The binder covers a largely helical surface of an aryl-sulfate sulfotransferase from Alphaproteobacteria, where a hydrophobic patch is bordered by acidic residues and arginines.

Target sequence: MAVRKRSITIAGHRTSYSIEDAFQDGLATLADKEGLSVAALIARIDAQRPPDANLSSALRLYVLQAAREGRLADHAPTGQAPTGQDPPAPNAPHPR

Starting minibinder, 67 residues in three helices: SNLEGNRGVLEFLMRALRAVMELGEDAEERFEDFRKILKDYVKEDPSWLEVYKEFEKMYKEWKKRRA

Predicted starting complex, target first:
């Protein structure tokens, strides 16, 4: 899992961020819990972040703070993926 | 001060490290990145210090068991 650059449009502007896949999955879980798309959640976090914090850092903190608050407690079991049935990647070097 | 919250963060980070190892990537490099992230959080909020210390300890023990 590498840090991957991702692009999104927020308020008519192209915005890039780079976070690890695990953090992106955490955002997807949190967005689903709030009834938001991942893009909408990211836009909200971007709008609320301090001006001297970059977006990638704000996203990582949001996910870790949510984990600390127990908002990702049901995320830890991968068998509870909200959008699919097979959250583990099939390309793992050693299958399960 | 929330021990359950700290455990939730630590489990999240350790799962992320295990996932990169399963993909054949360097877990040591990823650990160092996460450690730096936590160190920056301590600057803004000292309550992250315990998470930072526990993360280092958990990684060291996990690495030792694999040797």
């Amino acid at each position: 899992m590498a840090v991957r650059k991702r692009s999104i449009t927020i308020a008519g502007h192209r915005t890039s961020y780079s976070i690890e896949d695990a953090f992106q999955d955490g955002l997807a879980t949190l967005a689903d819990k709030e009834g938001l798309s991942v893009a909408a959640l990211i836009a909200r976090i971007d709008a609320q972040r301090p001006p001297d914090a970059n977006l990638s850092s704000a996203l990582r903190l949001y996910v870790l703070q949510a984990a600390r608050e127990g908002r990702l407690a049901d995320h830890a079991p991968t068998g509870q993926a909200p959008t699919g049935q097979d959250p583990p990647a099939p390309n793992a070097p050693h299958p399960r | 001060s929330n021990l359950e919250g700290n455990r939730g963060v630590l489990e999240f980070l350790m799962r992320a490290l295990r996932a990169v190892m399963e993909l054949g990537e360097d877990a040591e490099e990823r650990f160092e990145d996460f450690r730096k992230i936590l160190k920056d959080y301590v600057k803004e909020d000292p309550s992250w210090l315990e998470v930072y210390k526990e993360f280092e300890k958990m990684y060291k023990e996990w690495k030792k068991r694999r040797a």

The patch includes target residues A22, F23, L61, V63, L64 and A67, with E20, D25, R60 and R68 supplying nearby charges. Structures and outcomes alike are computed, so every verdict comes from a model rather than an experiment. Each variant swaps binder residues in the reference, the best design so far, and is compared with it.

## Variant 1

What does L23S do in helix 1?

Result: Predicted affinity is about the same, and the reference stays. Leucine rests against target M1, while the small, polar serine finds no steady partner, suggesting that this contact contributes little.

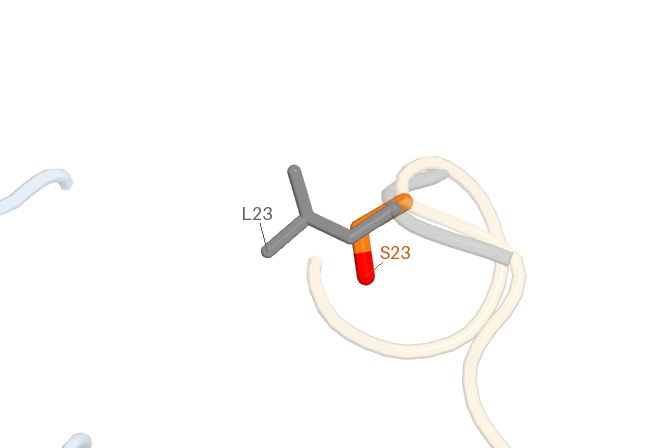
L23S, with the old side chain gray and the new one orange; target residues, blue in close-ups, are too distant to appear here. Throughout, dashed lines are the polar contacts of just the one model drawn; some don't hold up in repeat predictions, and the text doesn't count them.

## Variant 2

How do R15L and V20F fare together in helix 1?

Result: The pair is expected to hurt badly and is dropped. Binder R15 hydrogen-bonds to the backbone of target H75, and V20 has no steady contact. The model cannot place the variant reliably, and neither swap can be blamed alone.

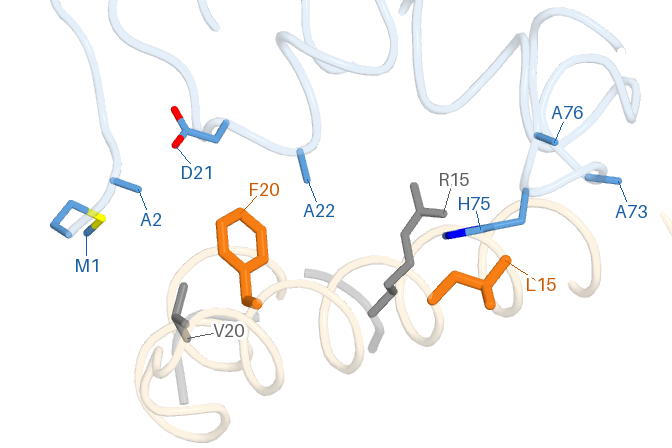
R15L and V20F, with target residues including M1, A2, A22 and H75.

## Variant 3

What follows from F34S in helix 2?

Result: By the model, this variant is far less likely to bind, so F34 stays. Its ring lies against target E20 and F23. Serine probably cannot replace that broad nonpolar surface, and no dependable arrangement emerges.

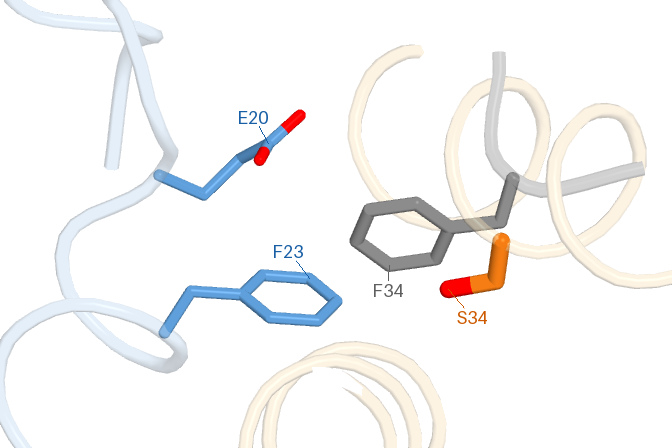
F34S on the earlier pose, with target E20 and F23.

## Variant 4

How does helix 1 take V9W?

Result: The predicted effect is strongly negative, and valine remains. V9 nestles against target A67 and R68. Tryptophan may be too bulky there, though the variant's placement is too uncertain to confirm this.

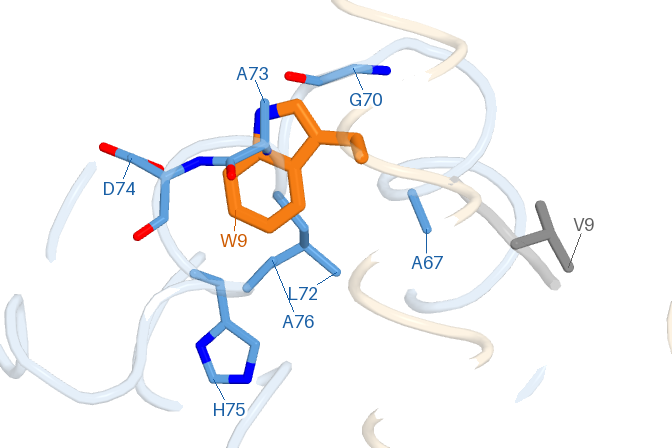
V9W on the earlier pose, with target residues including A67, L72 and H75.

## Variant 5

What happens with Y41L in helix 2 and W48F in helix 3?

Result: Predicted affinity hardly moves, and neither swap is kept. Binder L41 still touches target L61 and L64 but lacks tyrosine's hydrogen bond to the L61 backbone. Binder F48 keeps target R68 and trades L61 and L64 for Q65, while binder S47 loses its backbone hydrogen bond to R68. The remaining packing seems sufficient.

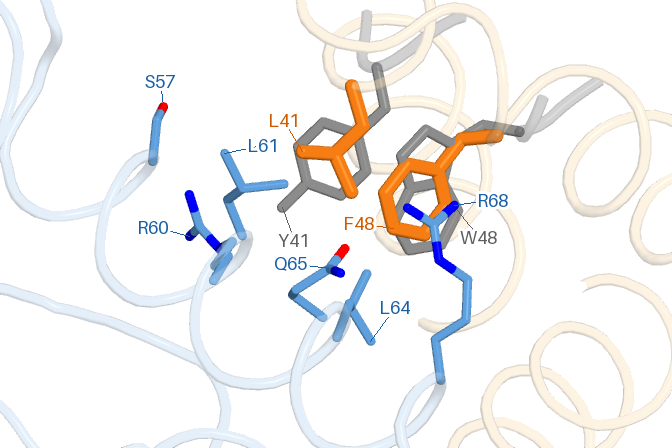
Y41L and W48F, with target residues including L61, L64, Q65 and R68.

## Variant 6

What comes of E11R with M14A in helix 1?

Result: Predicted affinity is higher, making this the new reference. Neither position touches the target steadily, before or after. The binder shifts, but the contacts do not explain the gain or single out either swap.

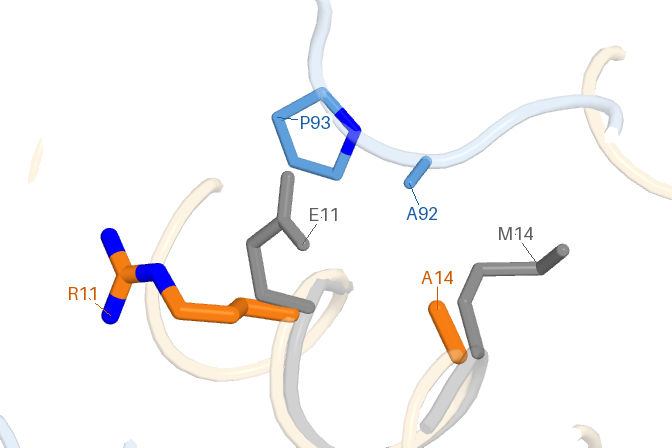
E11R and M14A, with target A92 and P93.

## Variant 7

What does I37M change in helix 2?

Result: The swap is expected to help and joins the reference. Isoleucine only grazes target R60, whereas the longer, flexible methionine lies against both R60 and L64. Binder D33 also gains a salt bridge to R60, and both changes plausibly contribute.

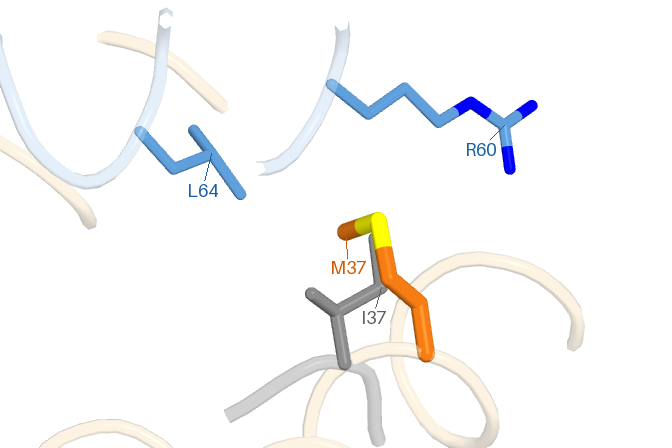
I37M, with target R60 and L64.

## Variant 8

How do F12Y and L13M affect helix 1?

Result: Predicted affinity is much lower, and the pair is discarded. Binder F12 contacts target A22, F23, V63, L64, L72 and H75. Tyrosine gives up L64 and H75 and hydrogen-bonds to the backbones of A22 and G26, while binder position 13 stays on L64. The binder moves, and its R15 gains a salt bridge to target D25. Added polar bonds thus guarantee nothing, though the responsible swap is unclear.

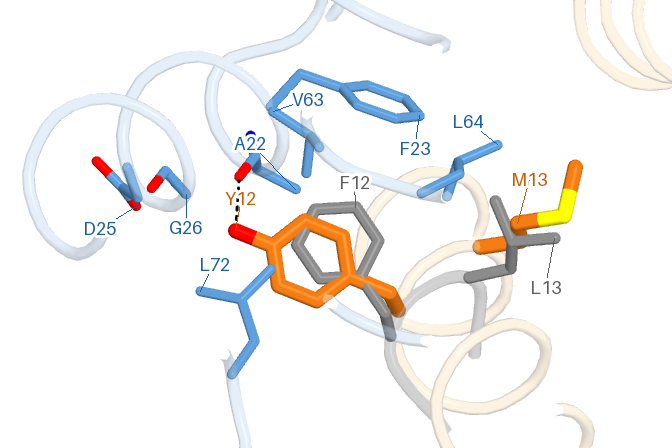
F12Y and L13M, with target residues including A22, F23, G26 and L64.

## Variant 9

What is the effect of W48E in helix 3?

Result: It is expected to hurt severely, so tryptophan stays. W48 spreads over target L61, L64, Q65 and R68, while glutamate leaves the binder without a convincing placement. A possible attraction to R68 apparently cannot replace that packing.

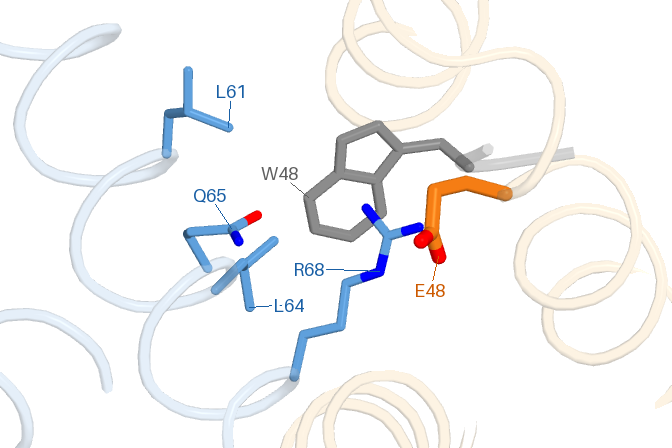
W48E on the earlier pose, with target L61, L64, Q65 and R68.

## Variant 10

What does G8A, an added methyl group in helix 1, do?

Result: The predicted effect is neutral, leaving the reference unchanged. Although the binder shifts, alanine only skims target A67, as glycine does.

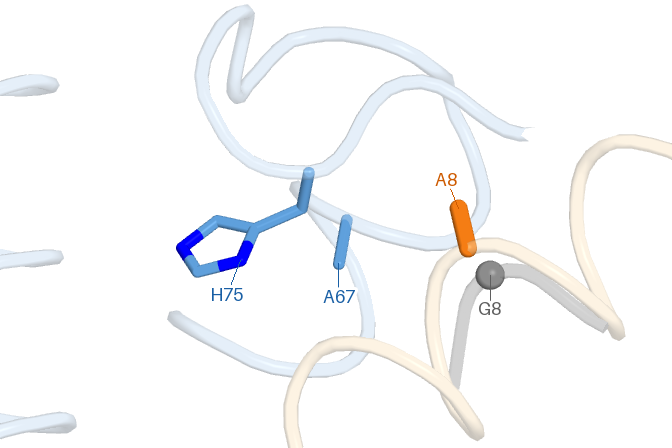
G8A, with target A67 and H75.

## Variant 11

How does R15G fare in helix 1?

Result: By the model, binding is about as likely as before, and arginine is retained. By now R15 only brushes target H75, and glycine, in a shifted pose, brushes P77 and T78. There seems little to lose here.

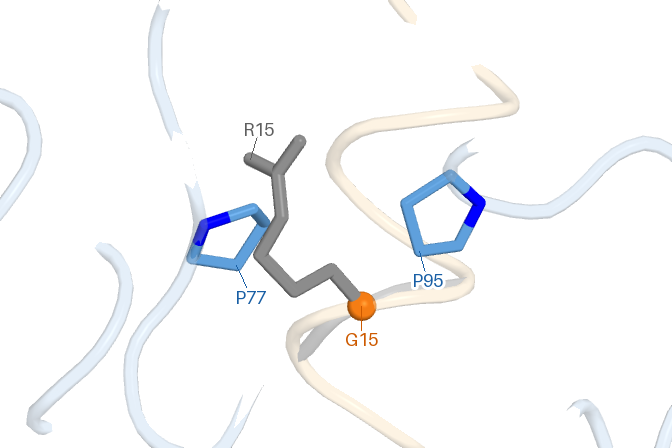
R15G, with target P77 and P95.

## Variant 12

What happens when V9I in helix 1 accompanies M37W in helix 2?

Result: Predicted affinity falls sharply, and both are set aside. Binder I9 adds target L64 to its A67 and R68 contacts. Binder W37 keeps target R60 and L64, reaches L61 and hydrogen-bonds to S57. However, the binder moves, and its V20 and E25 lose hold of target A2. Extra bulk from either swap may disturb the overall fit.

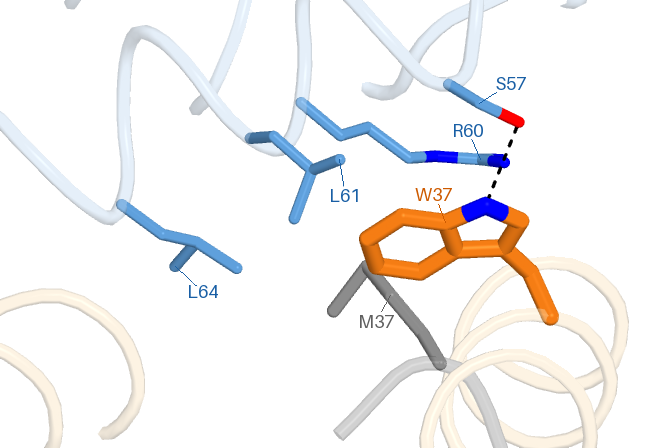
M37W, with target S57, R60, L61 and L64.

## Variant 13

How does helix 1 respond to A16L?

Result: The variant is much less likely to bind, by the model, so alanine remains. A16 scarcely reaches target A22, while leucine presses on E20, A22 and F23. Binder V20 and R30 lose contacts near the target's N-terminus, suggesting that leucine wedges the binder out of position.

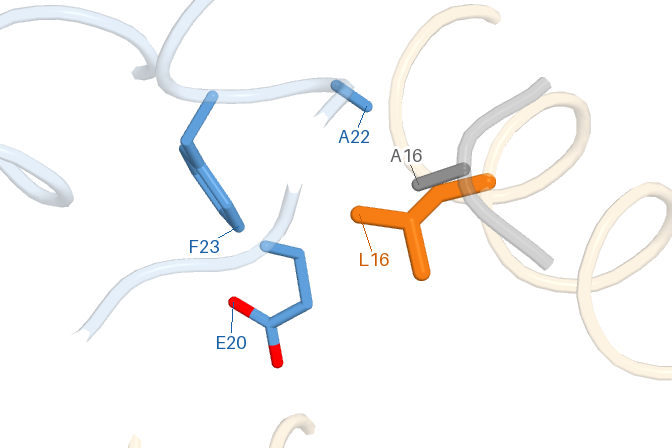
A16L, with target E20, A22 and F23.

## Variant 14

What about W48Y, one aromatic for another in helix 3?

Result: The predicted effect is negative, and the reference stands. Tyrosine hydrogen-bonds to target Q65 and still meets R68, but loses tryptophan's contacts with L61 and L64. Phenylalanine also loses those in the neutral variant 5, so the hydroxyl or the different surrounding sequence may matter.

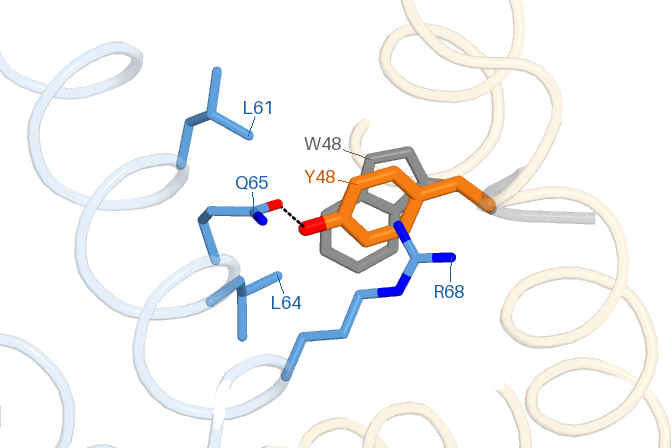
W48Y, with target L61, L64, Q65 and R68.

## Variant 15

What do S47F and W48S do together in helix 3?

Result: Predicted affinity is far lower, and neither is adopted. The swaps remove the serine hydroxyl that bonds to target R68 and the ring covering L61, L64, Q65 and R68. No reliable pose remains, so a ring one position earlier does not appear to compensate.

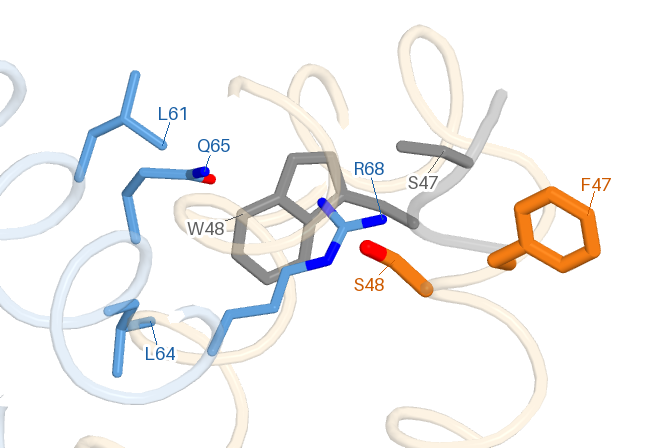
S47F and W48S on the earlier pose, with target L61, L64, Q65 and R68.

## Variant 16

What does F12I do in helix 1?

Result: The model finds this variant more likely to bind, and it becomes the reference. Isoleucine keeps target A22, F23 and L64 but releases V63, L72 and H75. As the binder resettles, its V9 reaches target L64, and its R15 meets A22 and forms a salt bridge with D25, although some contacts with target M1 and A2 go. A smaller nonpolar side chain may let the helix sit better.

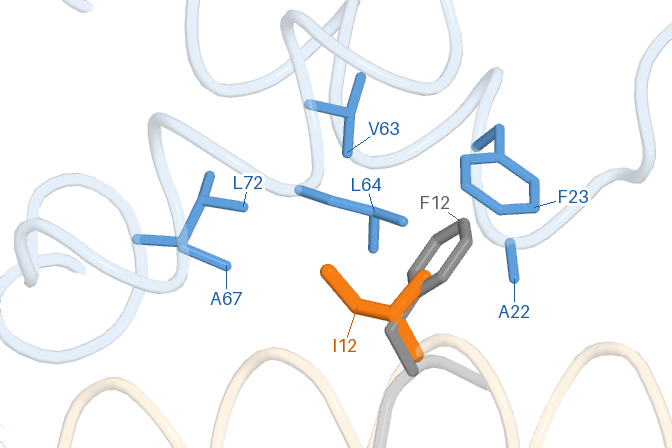
F12I, with target residues including A22, F23, V63 and L64.

## Variant 17

How do G8S and L13F combine in helix 1?

Result: Predicted affinity is essentially unchanged, and the pair is not kept. Binder S8 meets target A67 more fully than glycine does, and F13, like leucine, rests on L64. Binder Y41 gains contact with L64 but loses its hydrogen bond to the target L61 backbone, so gains and losses may cancel.

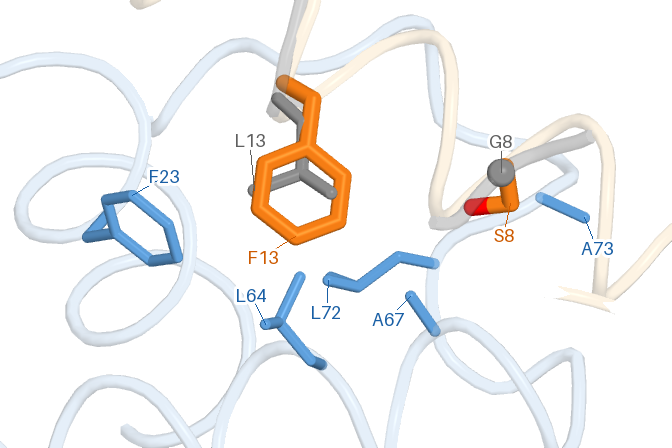
G8S and L13F, with target residues including F23, L64 and A67.

## What the predictions favor

The best design is variant 16, which carries E11R, F12I, M14A and I37M. Its modelled interface is confident, and its predicted affinity is far higher than that of the start.

Final sequence: SNLEGNRGVLRILARALRAVMELGEDAEERFEDFRKMLKDYVKEDPSWLEVYKEFEKMYKEWKKRRA

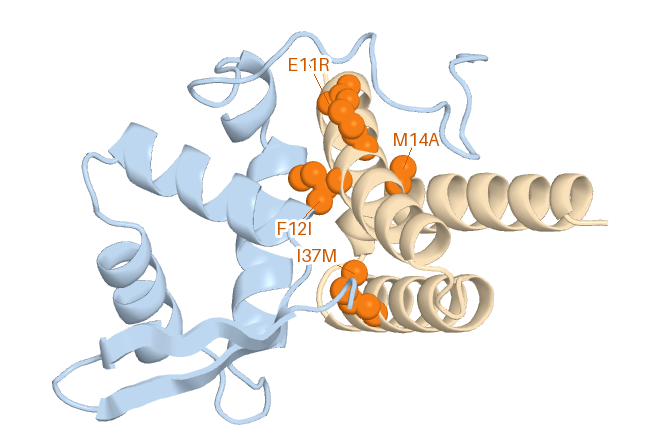
The final complex, with the target pale blue, the binder pale orange and side chains that differ from the start as orange spheres.

The predictions favor nonpolar side chains sized to fit the patch around target F23 and L64. In binder helix 1, that means valine at 9, isoleucine at 12, a hydrophobic residue at 13 and a small alanine at 16. Helix 2 does well with phenylalanine at 34 against target F23, and with methionine at 37, although the latter's contacts are not among those of the final pose. Binder position 48 favors a large, mostly nonpolar ring beside target R68: tryptophan, or phenylalanine when paired with Y41L.

Around this core, binder R15, R30 and D45 form salt bridges with target D25, E20 and R68 respectively, though no variant isolates their value. Binder positions 8, 15 and 23 tolerate the single swaps tried. The predictions argue against replacing the rings at 34 or 48 with small or charged residues, against bulky residues at 9 or 16, and against assuming that an extra hydrogen bond will repay a disturbed fit.